Side-chain changes in a minibinder designed against ribonuclease VapC

The target was VapC, a ribonuclease of the kind that serves as the toxin in bacterial toxin–antitoxin systems. The site was a largely helical surface crossed by a loop, and it was addressed by the first two helices of a 64-residue minibinder.

The target sequence was: MIADTDFLIDLMKRDTGARQKLRELEAEGIPVKIPAMAVLELYIGVGAEMSDDEEREVREILRPHPFVPMSDEISRIAGRRIGEGDTSKLKKNKGDAAIGATGEVEGEAVLTRNVDDFEAFGFDVETY

The starting binder sequence was: SSAEAKQEESFLRSAMKALAISGEPLTEKEKKALQAMFDDFKPYFEDPELLKEFKEFKEKYFNS

The two are predicted to dock like this:
Amino acid sequence: MIADTDFLIDLMKRDTGARQKLRELEAEGIPVKIPAMAVLELYIGVGAEMSDDEEREVREILRPHPFVPMSDEISRIAGRRIGEGDTSKLKKNKGDAAIGATGEVEGEAVLTRNVDDFEAFGFDVETY
Amino acid sequence: SSAEAKQEESFLRSAMKALAISGEPLTEKEKKALQAMFDDFKPYFEDPELLKEFKEFKEKYFNS
Repeated sequence: MIADTDFLIDLMKRDTGARQKLRELEAEGIPVKIPAMAVLELYIGVGAEMSDDEEREVREILRPHPFVPMSDEISRIAGRRIGEGDTSKLKKNKGDAAIGATGEVEGEAVLTRNVDDFEAFGFDVETY
Repeated sequence: SSAEAKQEESFLRSAMKALAISGEPLTEKEKKALQAMFDDFKPYFEDPELLKEFKEFKEKYFNS
């Protein structure tokens, strides 16, 4: 599974649905992988006035999960999906494009509550 | 540790590559986030080329 940024934020907030989904995936032996764009987006959402405790919390949420580095292949897939987007919203959503492209390269669905956004790019999704 | 250094270096390199995918100018939020990542991870860096890579990225993408 590839984590959407909002899934990571929901874990940090102790969201019941996110926590239950993580326990289910762990029980099935399915790793939740962190895409490179999600790390950056956590810093966008927290970073402008991030305290030392918030910085530690971001590192603690990332630590248990495998990281998927940004590759040339992920970049090409994301760029193509942005360029092929049918709406101005899709053409501006490089975050979801990069996260979904990570899922395509890894052969795994994106774990998200924004199902329509990822499906609009043509990516496989799983909700929580 | 060396394993932690490689992970933190990979986070920053990956963030720079991800920001470059569209060729669009970076937003102020994106610039601030990347700088915050650099500042948070810098104490762990072992590869001297990464500082040069980051400076070059900023020259190319922060001033457009």

The binder's first helix lay along the target loop bearing Phe67, Pro69 and Met70 and reached toward Ser75 and Lys94. Its second helix faced target Leu40, Tyr43, Ile44 and Arg59. Binding was never measured, and every structure and effect described here came from a predictive model. Each trial altered the best design so far, called the baseline, and was compared with it.

Trial 1 made S10I+I21T in the first helix. Binder Ser10 had only grazed target Phe67 and Pro69, while Ile21 rested against Ser75 and Lys94. Predicted affinity decreased, and the baseline stood. Ile10 sat more fully on the loop, and Thr21 hydrogen-bonded to Ser75 but no longer reached Lys94. The smaller, polar threonine may have given up useful burial, although the two effects could not be separated.

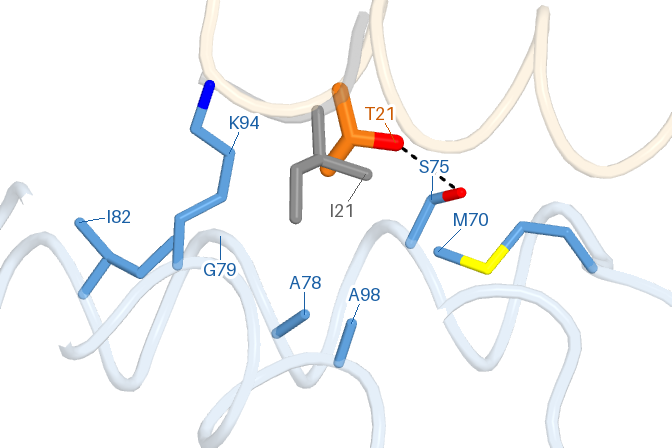
I21T near target Ser75, Ile82 and Lys94, with the old side chain gray, the new one orange and target residues blue. These views use one predicted model apiece and draw its polar contacts as dashes; the text goes by what most predictions agree on, which may be fewer bonds.

In trial 2, Q7R+F11I replaced a glutamine with no lasting partner and a phenylalanine lying against target Val39 and Phe67. The pair was predicted to be beneficial and entered the baseline. Binder Arg7 formed hydrogen bonds to the backbone of target Leu62 and His65, while Ile11 kept both of the phenylalanine's partners. Arginine's long reach and hydrogen-bond donors suit exposed backbone carbonyls, a plausible source of the gain, but neither change was tested alone.

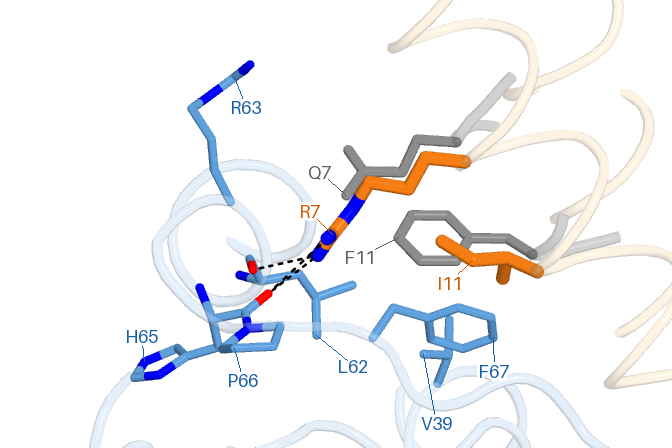
Q7R+F11I with target Val39, Leu62, His65 and Phe67.

Trial 3 introduced F41Y in the second helix, where binder Phe41 just brushed target Tyr43. The change was predicted to be neutral and was not kept. The tyrosine made only glancing contact with target Val39, Tyr43 and Leu62, and its hydroxyl apparently found nothing useful to do.

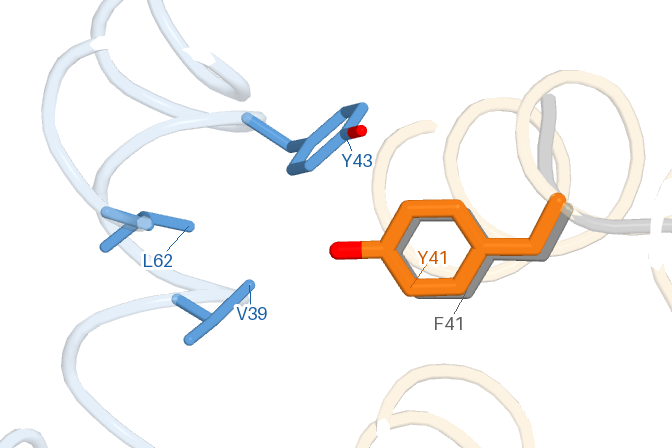
F41Y beside target Val39, Tyr43 and Leu62.

K29E+L34I followed in trial 4. In the second helix, binder Lys29 had leaned on target Ile44, and Leu34 on Leu40. Predicted affinity was essentially unchanged, so the baseline remained. Glu29 skimmed Ile44 and Lys91 without forming a salt bridge, and Ile34 still met Leu40, as might be expected when one aliphatic residue replaces its isomer.

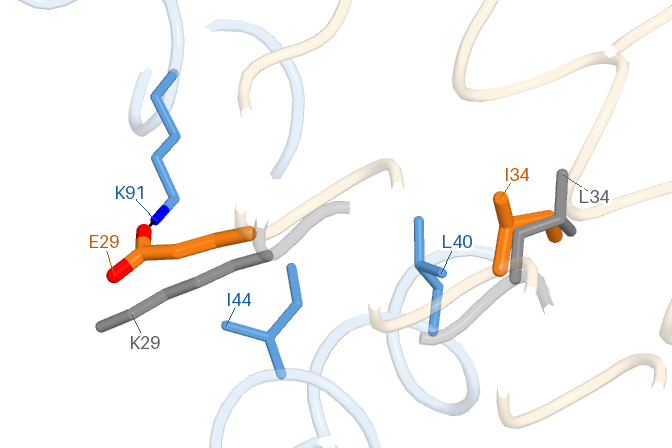
K29E+L34I with target Leu40, Ile44 and Lys91.

Trial 5 applied I21F to the binder isoleucine that contacted target Ser75, Ile82 and Lys94. This design came out ahead in the prediction and became the baseline. The ring retained those partners and extended to target Met37, Met70, Ala78 and Ala98. It appeared to fill a mostly nonpolar pocket that isoleucine had only partly occupied, outweighing a lost hydrogen bond between the backbone of binder Leu19 and target Lys94.

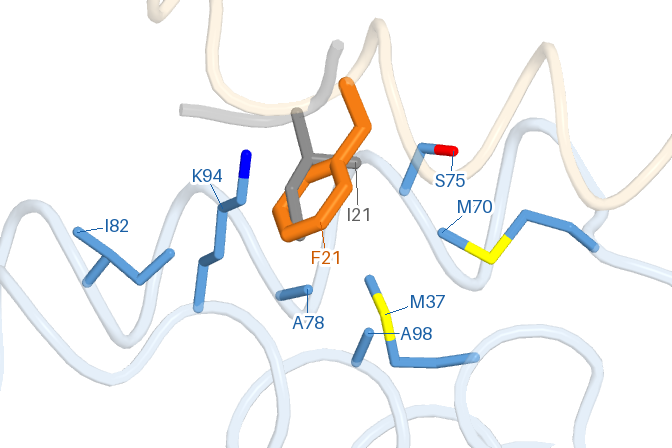
I21F among target Met37, Met70, Ser75, Ala78, Ile82, Lys94 and Ala98.

The change in trial 6 was M37Y, at the binder's own Met37, which lay in the second helix against target Leu40 and Tyr43. It was predicted to be very harmful and was discarded. The tyrosine touched Tyr43 but not Leu40, and the salt bridge from binder Asp40 to target Arg59 disappeared. A rigid ring probably could not follow the surface as the flexible methionine had.

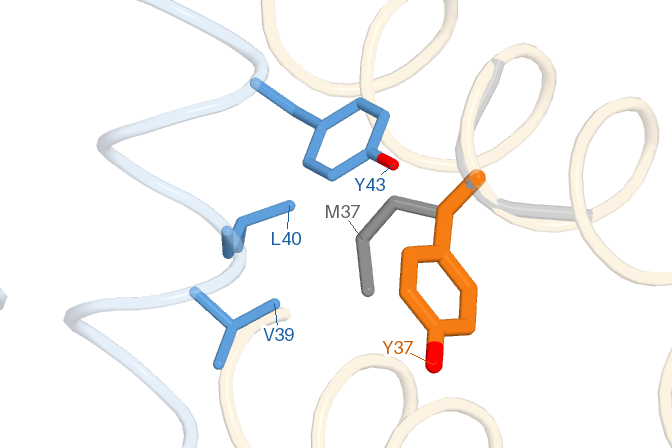
M37Y next to target Val39, Leu40 and Tyr43.

Trial 7 tested K17A in the first helix, where binder Lys17 touched target Met70 and formed a salt bridge with Asp72. The prediction treated the change as harmless, though no improvement, and lysine stayed. Alanine preserved the Met70 contact without the salt bridge. That ion pair therefore seemed to contribute little, as is common when charges remain exposed to water.

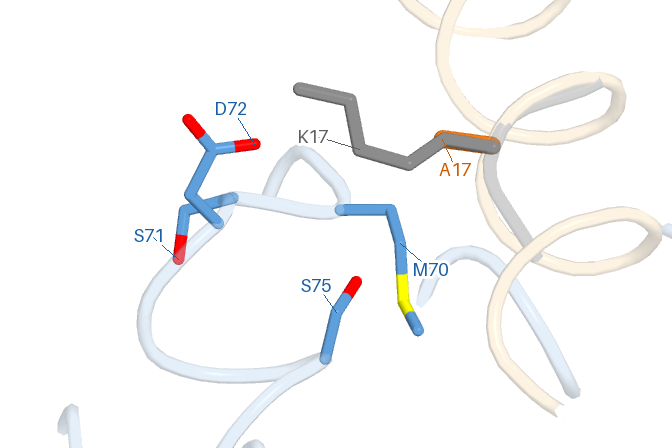
K17A with target Met70, Ser71 and Asp72.

In trial 8, F21S replaced the binder ring seated among target Met37, Met70, Ile82, Ala98 and their neighbors. Predicted affinity fell, and phenylalanine was retained. Serine hydrogen-bonded to target Ser75 but left the rest of the pocket vacant. As with threonine earlier, a polar bond seemed a poor substitute for nonpolar bulk.

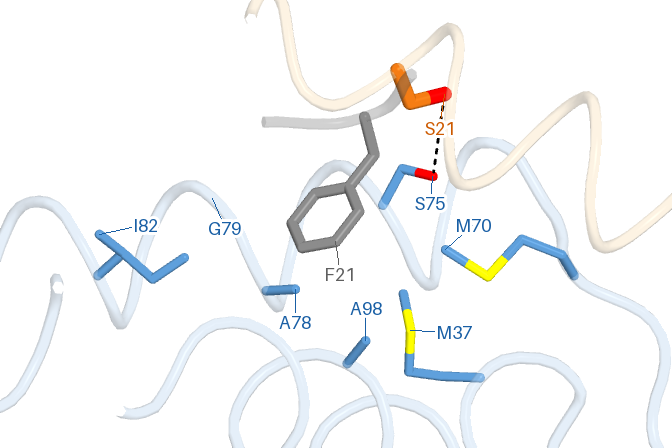
F21S with target Met37, Met70, Ser75, Ile82 and Ala98.

Trial 9 combined L12I+Y61H, in the binder's first and third helices, at positions with no persistent contact with the target. The result was neutral in the prediction and was not carried forward. Neither new residue engaged the target. Binder Glu8 took over from Asp40 as the salt-bridge partner of target Arg59, with no evident net effect.

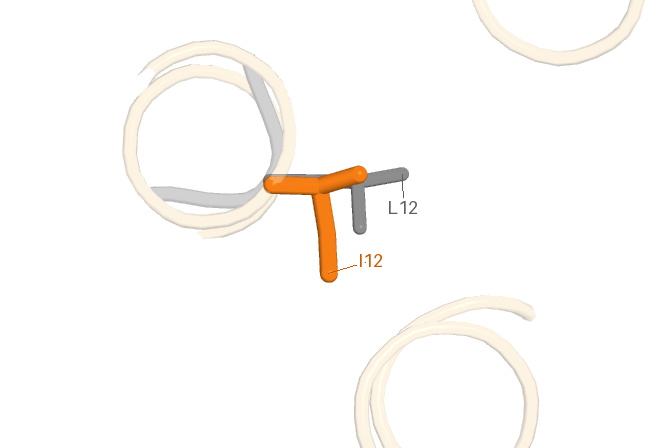
L12I, with no target residue near enough to be drawn.

Trial 10 made S10F, where the binder's small serine now rested against target Phe67. The design came out far behind in the prediction and was dropped. The new ring still met only Phe67, and a distant contact between binder Lys32 and target Ala48 was lost. Together with the isoleucine of trial 1, this suggested that added bulk here disturbed the seating of the binder, although the contacts showed no clear cause.

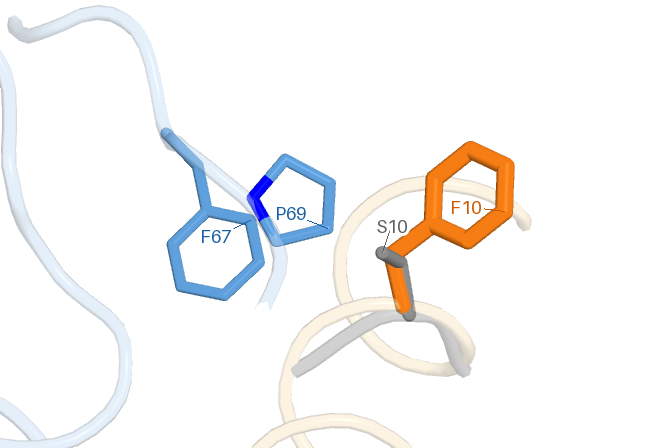
S10F facing target Phe67 and Pro69.

K17A+F41Y made up trial 11. Binder Lys17 had engaged target Met70 and Asp72, while Phe41 lay at the fringe of Tyr43 and Arg59. Predicted affinity held about level, and the baseline was unchanged. Ala17 again gave up the salt bridge, and Tyr41 settled more closely against Tyr43 and Arg59. Since each change had also been neutral alone, both positions appeared tolerant of these substitutions.

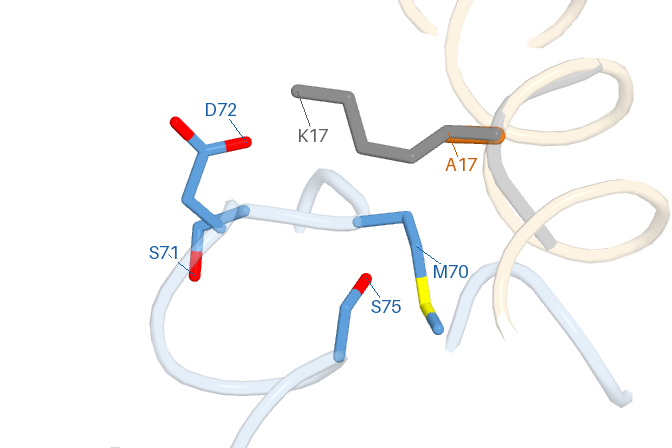
K17A near target Met70, Ser71 and Asp72.

Trial 12 altered two binder alanines with A18E+A33I. Ala18 in the first helix touched target Met70, and Ala33 in the second touched Tyr43 and Ile44. Predicted affinity decreased sharply, and both alanines were kept. Glu18 lay against target Met37 and Met70, while Ile33 extended to Gly47 and Ala48. Binder Ser14 lost Phe67 and Pro69, and Phe21 lost Met70. A charge among methionines, extra bulk at a close approach, or both may have shifted the binder.

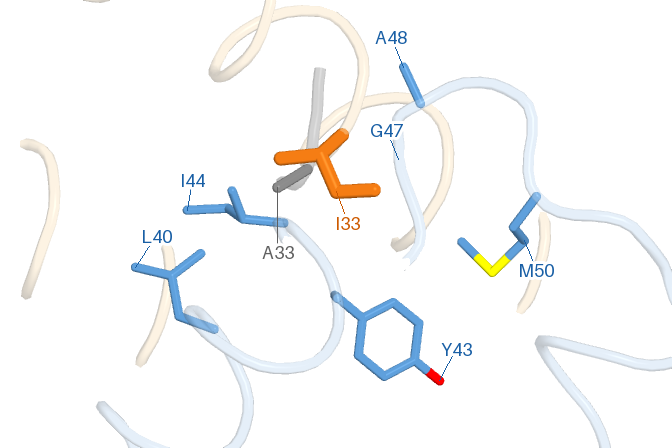
A33I with target Tyr43, Ile44, Gly47 and Ala48.

Trial 13 used A18Y+E30Y, replacing the binder alanine beside target Met70 and the glutamate paired with target Lys94. The combination was predicted to be deleterious and was set aside. Tyr18 spread across target Met37, Leu40, Met70, Lys94 and Ala98 and hydrogen-bonded to the Gly95 backbone, while Tyr30 traded the salt bridge for contact with Leu40 and Ile44. Binder Phe21, however, lost Ile82, Lys94 and Ala98, suggesting that the rings at 18 and 21 competed for one pocket.

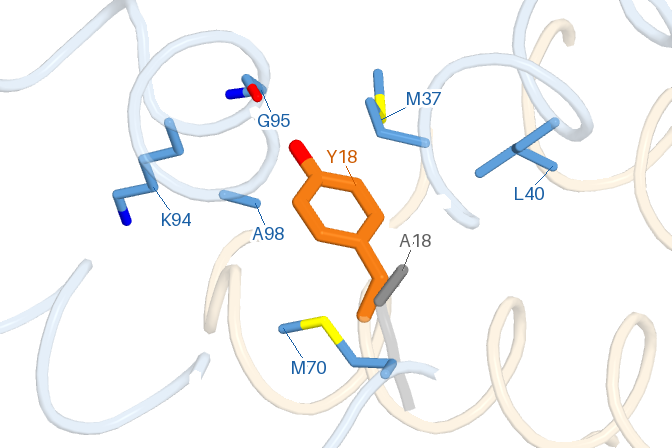
A18Y with target Met37, Leu40, Met70, Lys94, Gly95 and Ala98.

Trial 14 made A18Y alone, again at the binder alanine adjoining target Met70. A large decrease in predicted affinity resulted, and the baseline stood. The tyrosine occupied much the same space, Phe21 lost target Lys94 and Ala98, and binder Glu30 lost its salt bridge to Lys94. Tyr18 was thus harmful by itself, probably through crowding, and E30Y seemed to have softened the damage in the previous trial.

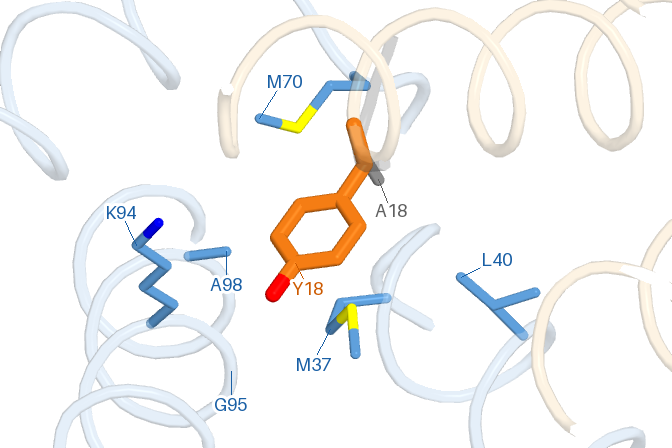
A18Y amid target Met37, Leu40, Met70, Lys94 and Ala98.

In trial 15, L19F changed the first-helix leucine that met target Leu40. It was predicted to be strongly deleterious and was rejected. Phenylalanine also met Leu40 and found no further partner. The contacts did not explain the loss, though the ring may have fitted poorly between the binder's helices and the target.

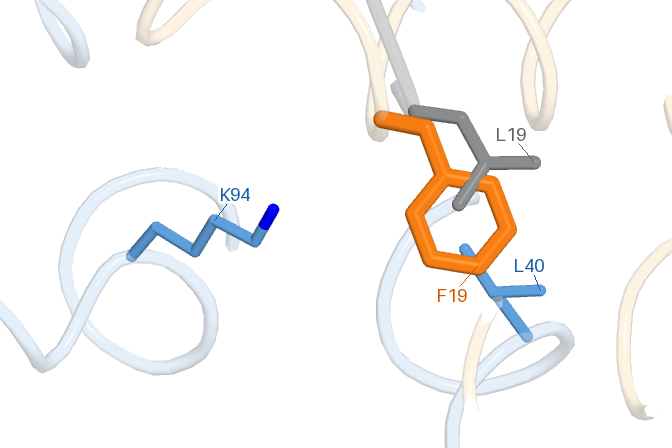
L19F near target Leu40 and Lys94.

Trial 16 introduced I11W, where the binder isoleucine contacted target Val39 and Phe67. The variant finished well behind in the prediction, so isoleucine stayed. Tryptophan kept Phe67 but exchanged Val39 for Leu62. Binder Arg7 moved its hydrogen bonding from the backbone of target Leu62 and His65 to that of Arg63, and the bridge from binder Glu30 to target Lys94 broke. The indole was probably too large for a space that had accepted isoleucine and phenylalanine.

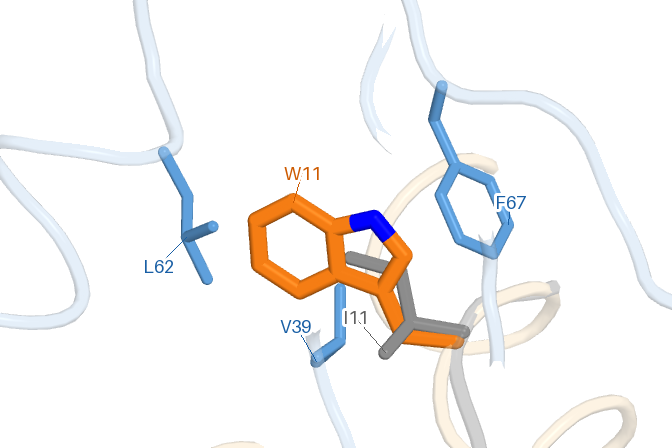
I11W with target Val39, Leu62 and Phe67.

The change in trial 17, F21A, concerned the binder ring that reached from target Met37 and Met70 to Ile82 and Lys94. Predicted affinity dropped steeply, and the change was not adopted. Alanine touched only target Ser75. The pocket was presumably left empty, without even the hydrogen bond that may have limited the cost of serine.

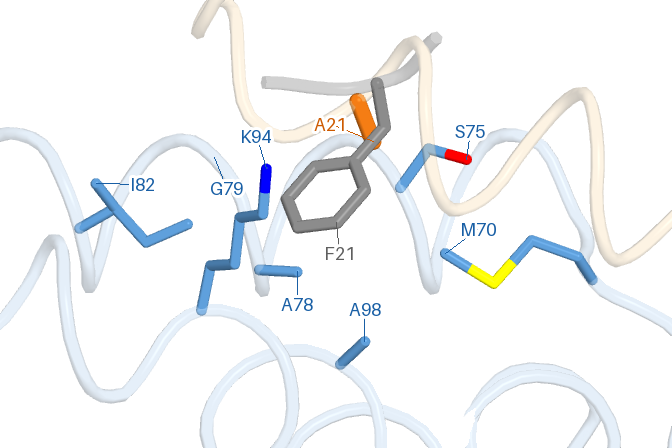
F21A with target Met70, Ser75, Ile82, Lys94 and Ala98.

Trial 18 applied A33Y to the second-helix alanine facing target Tyr43 and Ile44. The prediction found it highly harmful, and alanine remained. Like isoleucine before it, tyrosine added contact with target Gly47 and Ala48. The two helices probably approached too closely here to accommodate a large side chain, whatever additional residues it touched.

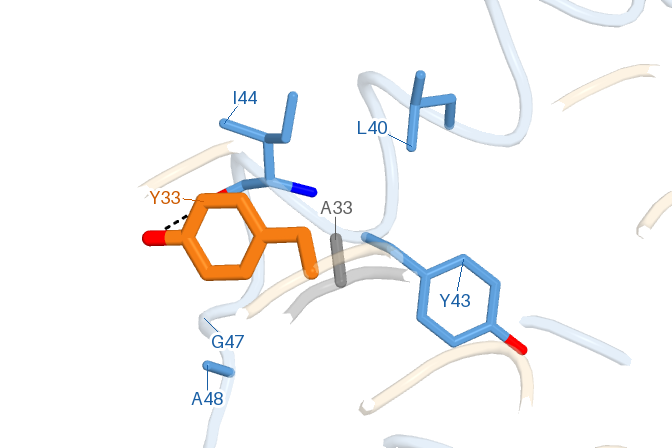
A33Y against target Tyr43, Ile44, Gly47 and Ala48.

Trial 19 made E8A in the first helix, where binder Glu8 had no stable partner on the target. Predicted affinity increased, and the change joined the baseline. Ala8 made no contact either, while binder Asp40 gained one with target Tyr43 and Lys32 lost one with target Ala48. These shifts did not clearly account for the gain. Alanine may have stabilized the helix, or removed a rival to Asp40 for target Arg59, with which Glu8 had paired in several variants.

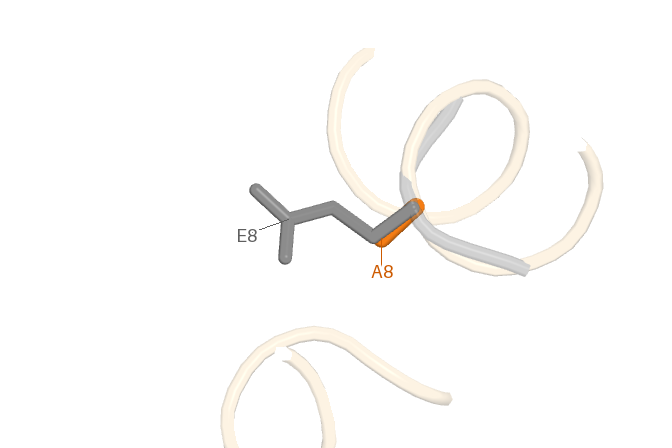
E8A, with no target residue within drawing range.

The best design overall carried Q7R+E8A+F11I+I21F. It came out far ahead of the starting binder in the prediction, and its interface was modelled with confidence.

Its sequence was: SSAEAKRAESILRSAMKALAFSGEPLTEKEKKALQAMFDDFKPYFEDPELLKEFKEFKEKYFNS

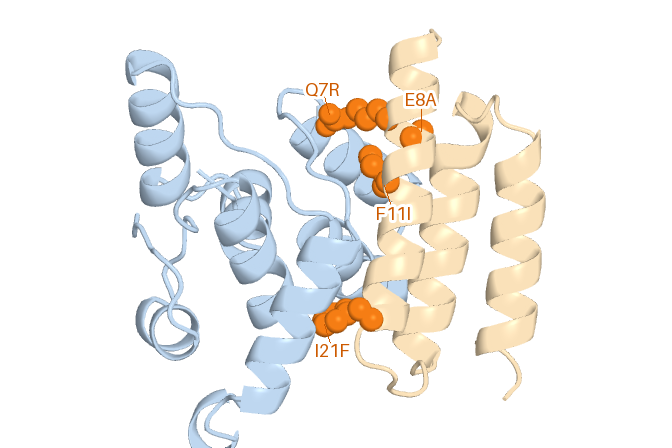
The final complex, with the target pale blue, the binder pale orange and side chains that differ from the start as orange spheres.

Taken together, the predictions favored a binder with phenylalanine at position 21, filling the pocket lined by target Met37, Met70, Ala78, Ile82 and Ala98. Smaller residues did less well there, even when they hydrogen-bonded to Ser75. Near the target loop, they favored Arg7, bonded to the backbone of Leu62 and His65, together with a moderately sized hydrophobic residue at 11 against Phe67. Alanine was preferred to glutamate at 8. Binder Leu19 and Met37 covered target Leu40 and were better left aliphatic or flexible than made aromatic. Binder Ser14 hydrogen-bonded to the backbone of target Met70, and Glu30 and Asp40 paired with target Lys94 and Arg59, although none of these was varied alone. Binder positions 17, 29, 34 and 41 tolerated the changes tried.

What the predictions chiefly disfavored was misplaced bulk. Binder positions 10, 18 and 33 did best with serine or alanine, and position 11 did not accept tryptophan. A larger side chain could touch more of the target and still lower predicted affinity, most tellingly at 18, where it encroached on the pocket held by Phe21.